The binder covers a largely helical surface of succinate dehydrogenase assembly factor 2-A, a mitochondrial protein from Drosophila simulans. Leucines and valines give this surface a greasy character, with charged and polar side chains among them. The binder is a 64-residue miniprotein that meets it with two helices.

Target sequence: SNMKDSPPPPPPLASTFDDVIVDYEDPDYLPLPEYPVRPNEPLETRKQRLLYQSRKRGMLENDLLLSTFAAKHLQNFSAEQTAQYDQLINGVSNDWDIYYWATEVKPTPKEYDTEIMGLLKEHVKNAERVTRLRQPDLNA

Starting binder: SQAEYNERHRQILIFLAGEVLKEGEAELKAMAERGDSPEAIEKTAREYQEILDRAEAKIEELAQ

The two are predicted to dock like this:
Amino acid sequence: SNMKDSPPPPPPLASTFDDVIVDYEDPDYLPLPEYPVRPNEPLETRKQRLLYQSRKRGMLENDLLLSTFAAKHLQNFSAEQTAQYDQLINGVSNDWDIYYWATEVKPTPKEYDTEIMGLLKEHVKNAERVTRLRQPDLNA
Amino acid sequence: SQAEYNERHRQILIFLAGEVLKEGEAELKAMAERGDSPEAIEKTAREYQEILDRAEAKIEELAQ
């Protein structure tokens, strides 16, 4: 019943937001490094964009890791934490590195050794602890 | 060893897939509550199902 009552908002796609972002004539928006530093991007809009980007990595491991991490933490991030997350998921040249750092298969480079990476590593460590409880099997 | 890495990798994916399932259910409920169209809800559900299917396949592969 509640599935049919009203039209949805547009999906939070990055391409849709790119069009909207052009409407902001803020001088701080000038062409900085490809790193997203956009003082005028409203925080809630930025979080919606990052949630979408977290779900659309194209790599199974990071789709799972980042979508669940974002679902749990992103809403509660400060603007600074949101910027650190944005830098992480949009600044890496190889998406596999995020997974390798978070699972501690490779050491985290200093550039990304932030509070956000610490939280991501704890997210993975919780995975290892919960697996001995076999929660997914009980849900079947 | 490779077997230890594969088993750790598998355990992480099992956990993450379980969390994706929980989050997908919460997302679909939230979409319905805010009035998203049935088409948008179904599309989102399919996207979650596709990633969960890929996760299940990889988890099975790592168990070999």

All structures and binding outcomes here come from computation, and none from measurement. Each variant applies edits to the baseline, the best binder so far, and is compared with it.

## Variant 1: F15W+I51T

Problem: Binder Phe15, on helix 1, rests against target Ala127 and Val130, while binder Ile51, on helix 2, meets target Asp63 and Leu64. Is F15W+I51T likely to make the modelled binder stickier?

Solution: Yes, it is predicted to be stickier, and it becomes the baseline. Trp15 keeps both partners and adds target His123, while Thr51 only grazes target Leu60 and Leu64. The larger ring may bury more surface, but neither edit can be credited alone.

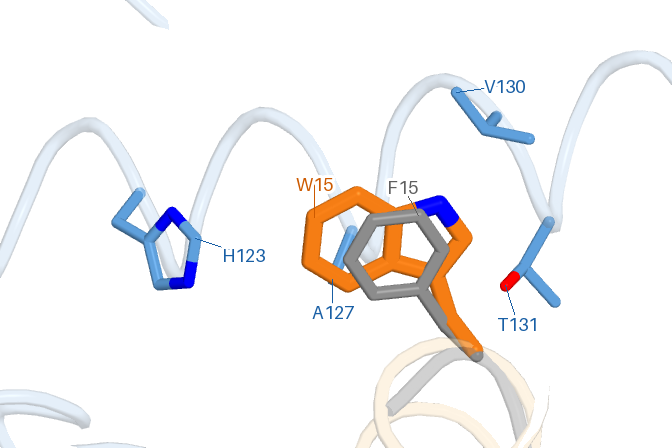
F15W near target His123, Ala127, Val130 and Thr131, with the old binder overlaid on the new pose, the old side chain gray, the new one orange and target residues blue. Each close-up shows one of several predicted models, with close polar atoms joined by dashes; the text counts only contacts that most of the models share.

## Variant 2: Q2L+E4M

Problem: Binder Gln2 and Glu4 begin helix 1 and have no steady target contact. Does Q2L+E4M reduce predicted affinity?

Solution: No, predicted affinity stays about the same, and the baseline stands. Leu2 meets target Lys4 through Pro7, while Met4 finds no partner. These contacts near the target's N-terminus appear to add little.

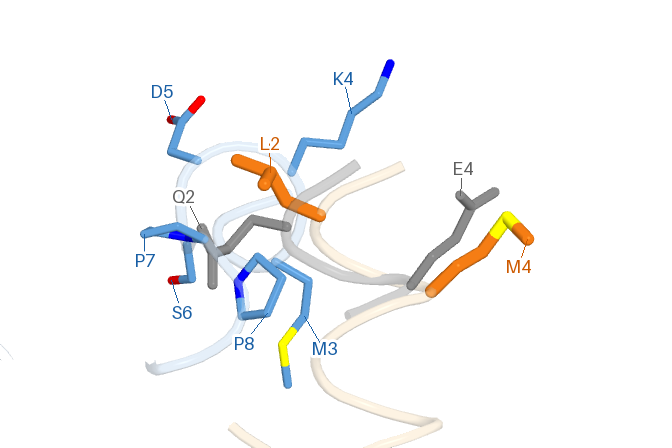
Q2L+E4M with target Met3 through Pro8.

## Variant 3: R54N

Problem: Binder Arg54, on helix 2, leans on target Leu60 and forms a salt bridge with target Asp63. Does R54N disrupt the modelled association?

Solution: Yes, association is predicted to weaken, so arginine stays. Asn54 still touches target Leu60, but the salt bridge is gone, the pose shifts and binder Trp15 leaves target His123. A short, neutral amide lacks arginine's reach and charge, which may explain part of the loss.

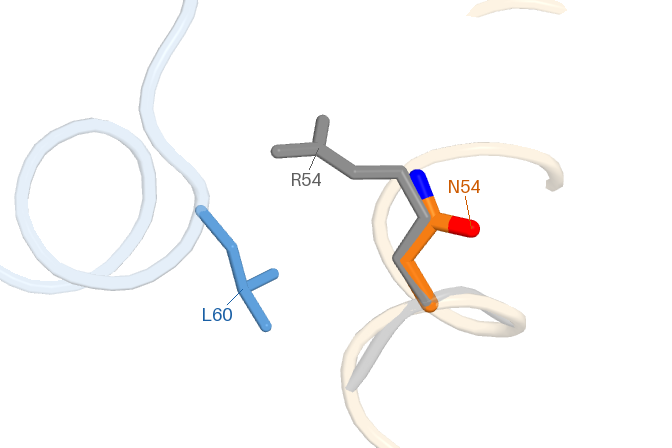
R54N beside target Leu60.

## Variant 4: E25Q

Problem: Binder Glu25, on helix 1, has no lasting target partner. Is E25Q likely to make the modelled binder stickier?

Solution: No, predicted binding is essentially unchanged, and the edit is dropped. Gln25 also makes no steady contact. Binder Arg54 loses its salt bridge here without a net penalty, while binder Gln2 gains hydrogen bonds, so that bridge alone may not explain the previous result.

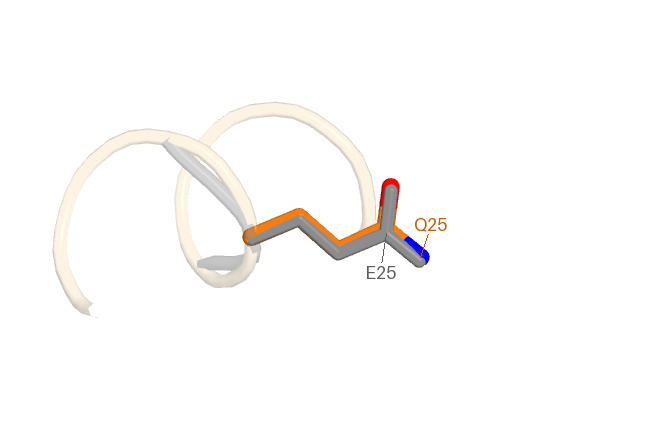
E25Q, with no target residue near enough to draw.

## Variant 5: E23V

Problem: Binder Glu23, on helix 1, lies against target Thr68. Does E23V reduce predicted affinity?

Solution: No, it raises predicted affinity and joins the baseline. Val23 keeps target Thr68 and adds Ala71, although binder Gln11 loses its packing against target Thr131. A compact nonpolar side chain probably suits the methyl groups of threonine and alanine better than a carboxylate, which is costly to remove from water.

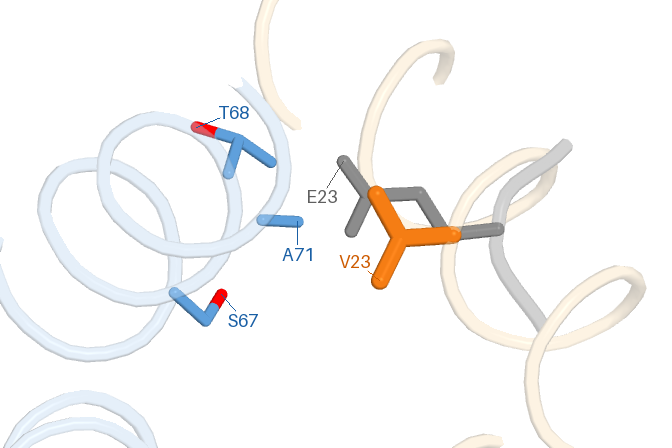
E23V with target Ser67, Thr68 and Ala71.

## Variant 6: R8K+A55L

Problem: Binder Arg8, on helix 1, lies against target Thr103 and Glu128, with a hydrogen bond to the former's backbone and a salt bridge to the latter. Binder Ala55, on helix 2, touches target Leu64. Does R8K+A55L disrupt the modelled association?

Solution: Yes, the predicted disruption is severe, and both edits are discarded. The binder cannot be placed reliably, so its new contacts are unknown. Lysine may fail to reproduce arginine's hydrogen bonds, leucine may crowd target Leu64, or both.

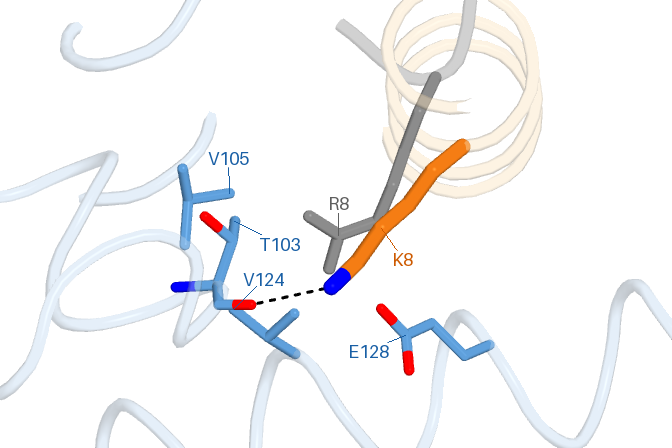
R8K with target Thr103, Val105, Val124 and Glu128.

## Variant 7: Y5V+W15Y

Problem: On binder helix 1, Tyr5 touches target Val105, and Trp15 now contacts target Ala127 and Val130. Is Y5V+W15Y likely to make the modelled binder stickier?

Solution: No, predicted binding is about the same, and the baseline stays. Val5 has no steady partner, while Tyr15 keeps both of tryptophan's. This suggests that the Val105 contact is dispensable and that a smaller ring can serve at position 15.

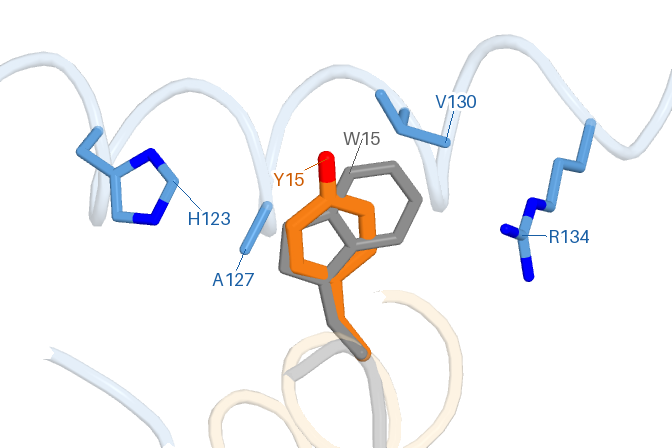
W15Y with target His123, Ala127, Val130 and Arg134.

## Variant 8: H9R+I12W

Problem: On binder helix 1, His9 nestles against target Glu61 and Tyr99 and hydrogen bonds to both. Binder Ile12, a turn along, meets target Val124. Does H9R+I12W reduce predicted affinity?

Solution: Yes, predicted affinity falls sharply, and neither edit is kept. No dependable pose emerges. Both replacements are larger and may overfill a close-fitting region, and arginine may miss histidine's hydrogen bonds, but the effects cannot be separated.

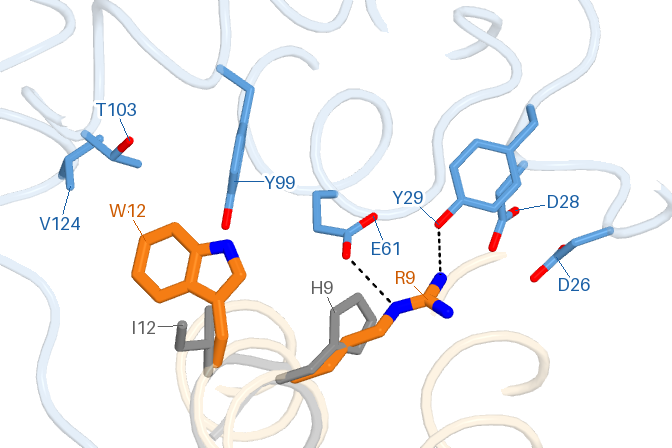
H9R+I12W with target residues including Glu61, Tyr99, Thr103 and Val124.

## Variant 9: I12Y+Y48Q

Problem: Binder Ile12 contacts target Val124, while binder Tyr48, on helix 2, just brushes target Arg55. Does I12Y+Y48Q disrupt the modelled association?

Solution: Yes, predicted association is far weaker, and the baseline holds. Again the pose is too uncertain to interpret. Both variants with an aromatic ring at position 12 fare badly, suggesting limited room there, though each carries another edit that could be responsible.

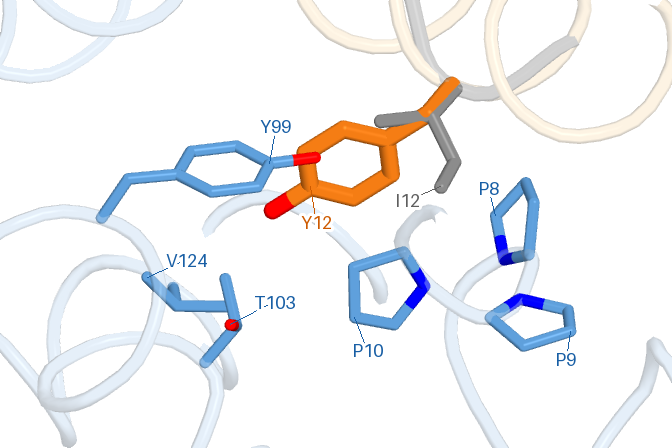
I12Y with target residues including Tyr99, Thr103 and Val124.

## Variant 10: D53E

Problem: Binder Asp53, on helix 2, makes no consistent target contact. Is D53E likely to make the modelled binder stickier?

Solution: No, the prediction hardly moves, so aspartate stays. Glu53 keeps the charge and also lacks a partner, which probably explains the result. New contacts from binder Gln2 and Tyr5 to the target's Val20 to Val22 stretch bring no evident benefit.

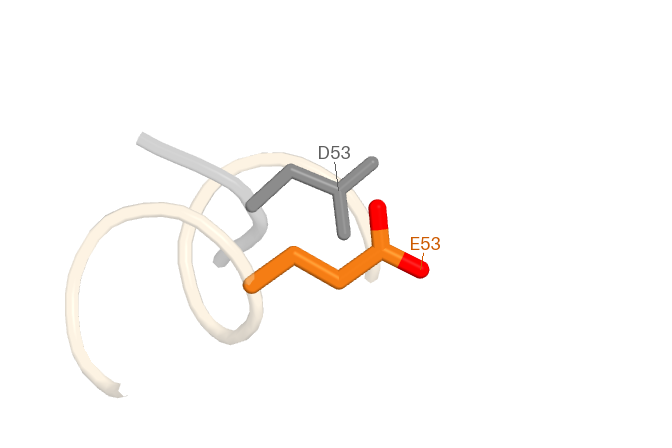
D53E, with no target residue close enough to show.

## Variant 11: L16T+E27D

Problem: On binder helix 1, Leu16 sits against target Leu64 and Leu65, and binder Glu27 forms a salt bridge with target Arg55. Does L16T+E27D reduce predicted affinity?

Solution: No, it leaves predicted affinity roughly as is, and the baseline remains. Thr16 still touches both leucines, perhaps through its methyl group. The shorter Asp27 loses the bridge, and binder His9 parts from target Tyr99, so neither interaction appears essential.

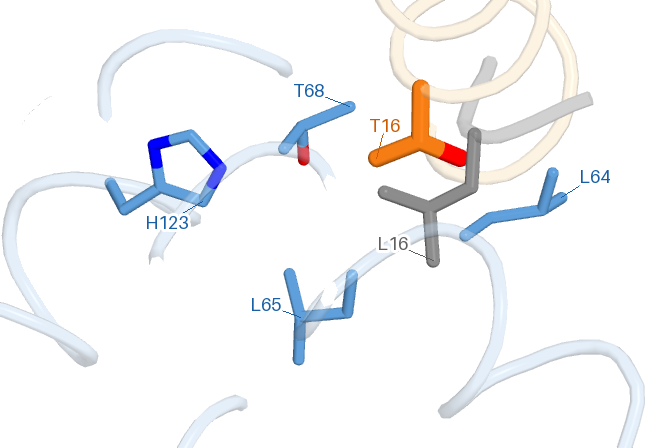
L16T with target Leu64, Leu65, Thr68 and His123.

## Variant 12: W15M

Problem: Binder Trp15 covers target Ala127 and Val130, where a target helix gives way to a loop. Does W15M disrupt the modelled association?

Solution: No, predicted association improves slightly, and Met15 enters the baseline. It keeps both contacts and adds target Thr131, while the pose shifts and binder Leu13 reaches target Leu64. Flexible, nonpolar methionine may follow this surface a little better than a rigid ring.

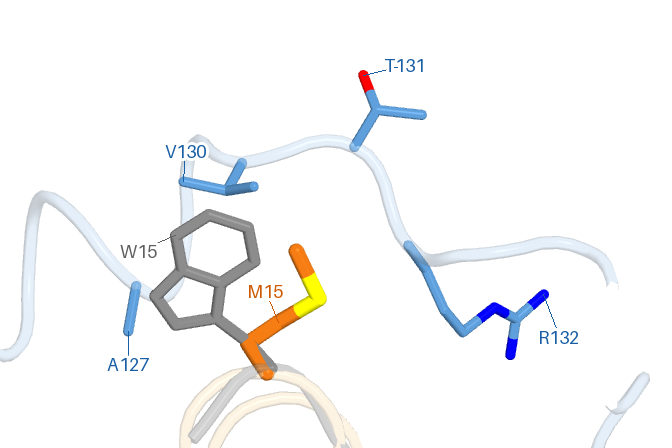
W15M with target Ala127, Val130, Thr131 and Arg132.

## Variant 13: Q11E+V20Y

Problem: On binder helix 1, Gln11 currently has no steady partner, and Val20 touches target Leu64 and Thr68. Is Q11E+V20Y likely to make the modelled binder stickier?

Solution: No, predicted binding is similar, and neither edit is adopted. In a shifted pose, Glu11 hydrogen bonds to target Thr131 and Gln135, and Tyr20 meets target Leu64 and Ser67. Losses elsewhere, including binder Leu13's contact with target Leu64, may offset the gains.

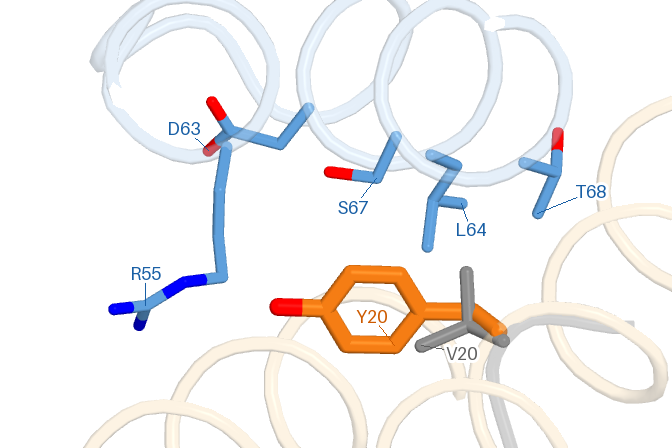
V20Y with target Arg55, Asp63, Leu64, Ser67 and Thr68.

## Variant 14: I12K

Problem: In the current pose, binder Ile12 rests against target Glu128. Does I12K reduce predicted affinity?

Solution: Yes, predicted affinity drops, and isoleucine stays. Lys12 touches target Thr103 and forms a salt bridge with Glu128, but the pose shifts and binder Arg8 loses its hold on those same residues. The lysine probably competes with the arginine, so its new bridge comes at the expense of an existing network.

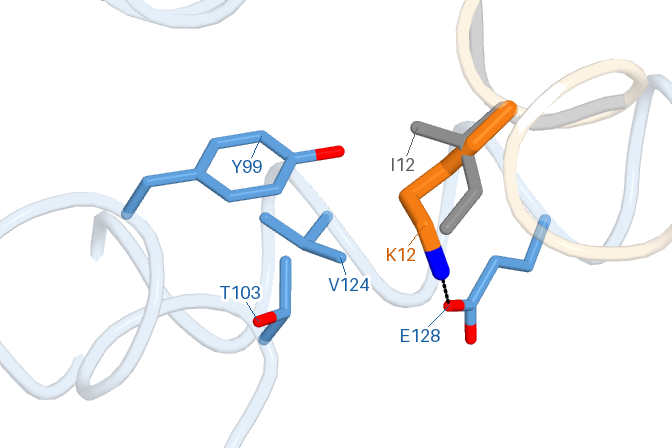
I12K with target Tyr99, Thr103, Val124 and Glu128.

## Variant 15: E19T

Problem: Binder Glu19, on helix 1, contacts target Thr68. Does E19T disrupt the modelled association?

Solution: No, predicted association is largely unaffected, and the baseline stands. Thr19 keeps target Thr68 and adds Tyr24, while binder Glu47 and Tyr48 let go of target Arg55. The gains and losses may balance.

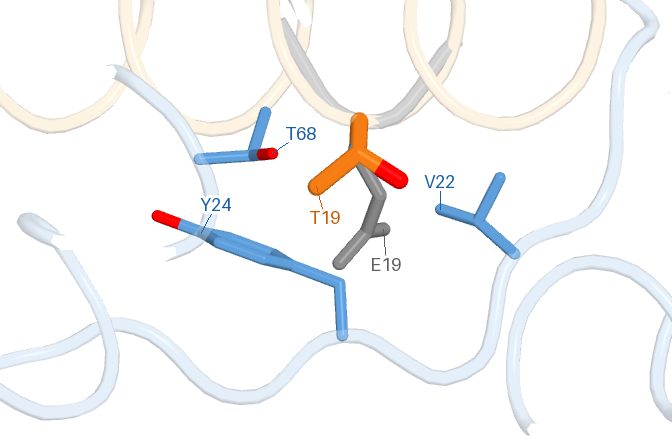
E19T with target Val22, Tyr24 and Thr68.

## Variant 16: A17V

Problem: Binder Ala17, on helix 1, only skims target Leu64. Is A17V likely to make the modelled binder stickier?

Solution: No, it is predicted to be less sticky, so alanine stays. Val17 makes the same faint contact, which does not explain the loss. Its branched side chain may disturb how the helix sits: the pose shifts, and binder His9, Leu13 and Met15 lose interactions with target Tyr99, Leu64 and Val130, respectively.

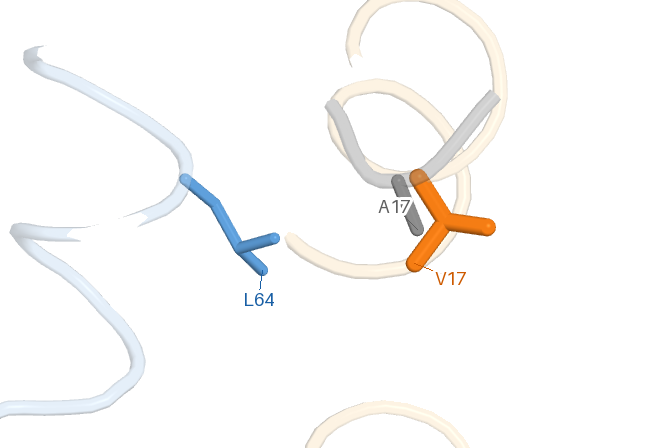
A17V beside target Leu64.

## Variant 17: R10F+M15Q

Problem: On binder helix 1, Arg10 has no regular partner, and Met15 lies across target Ala127, Val130 and Thr131. Does R10F+M15Q reduce predicted affinity?

Solution: No, predicted affinity stays about level, and the baseline is retained. The pose shifts, Phe10 meets target Phe17, and binder Gln15 keeps target Ala127 and Val130 while hydrogen bonding to Arg134. Glutamine's similar length and flexibility may let it stand in for methionine, though Phe10 could be masking a cost.

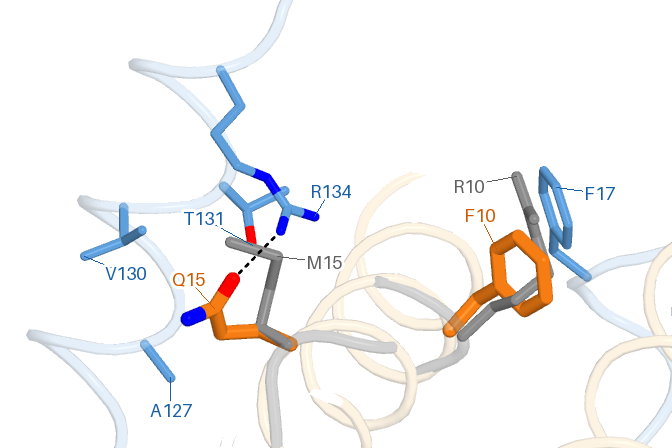
R10F+M15Q with target Phe17, Ala127, Val130, Thr131 and Arg134.

## Variant 18: Q11E

Problem: Binder Gln11 has no steady target contact in the baseline. Does Q11E alone disrupt the modelled association?

Solution: No, predicted association is much the same, and glutamine stays. The pose shifts, and Glu11 touches target Thr131 and forms a backbone hydrogen bond with it. Glutamine does the same in the starting binder, so the added charge seems to offer little.

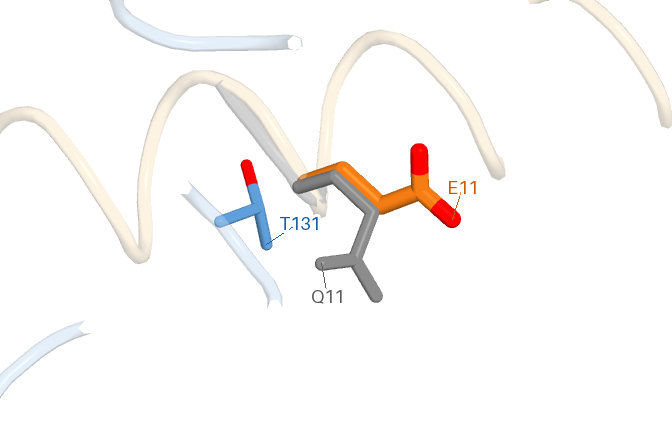
Q11E beside target Thr131.

## Variant 19: R10L

Problem: Binder Arg10, on helix 1, makes no lasting contact with the target. Is R10L likely to make the modelled binder stickier?

Solution: No, predicted binding is about unchanged, and the edit is left out. The pose shifts, but Leu10 finds no steady partner either. A greasy side chain probably gains little without a surface to cover.

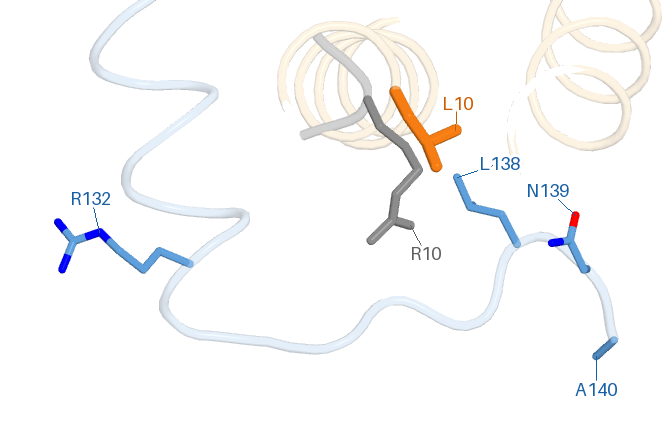
R10L with target Arg132, Leu138, Asn139 and Ala140.

## The best design

The best design is variant 12, with this sequence: SQAEYNERHRQILIMLAGEVLKVGEAELKAMAERGDSPEAIEKTAREYQETLDRAEAKIEELAQ

It carries F15M+E23V+I51T relative to the start. It is predicted to bind far better than the starting binder, and its interface is modelled with confidence.

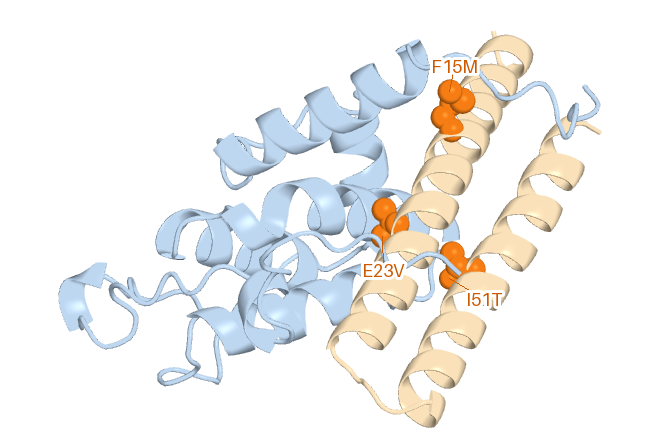
The final complex, with the target pale blue, the binder pale orange and the side chains that differ from the start as orange spheres.

## What this target wants

The predictions favor a binder whose first helix carries most of the interface. At its polar end, binder Arg8 engages target Thr103 and Glu128, and binder His9 hydrogen bonds to target Glu61 and Tyr99. Both look worth keeping, though neither is edited alone. Beside them, position 12 does best with the medium-sized, nonpolar isoleucine.

Further along, binder Leu13, Leu16 and Val20 gather around target Leu64, with some tolerance for substitution at 16 and 20. The predictions favor a compact nonpolar residue at binder position 23, facing target Ala71. Position 15 accepts several side chains against target Ala127 and Val130, with methionine slightly ahead of tryptophan.

On helix 2, long, positive Arg54 is favored beside target Leu60 and Asp63. Binder Ala55 and Lys58 add packing against the target's leucines, while binder Glu47 and Tyr48 meet target Arg55. The separate value of binder Thr51 is unknown.

The predictions argue against lysine at binder position 12, valine at 17 and asparagine at 54. With less certainty about the individual edits, they also warn against aromatic rings at 12 and the R8K+A55L pair. Extra contacts with the ends of the target chain bring no clear predicted gain, so the fit to its helical surface deserves attention first.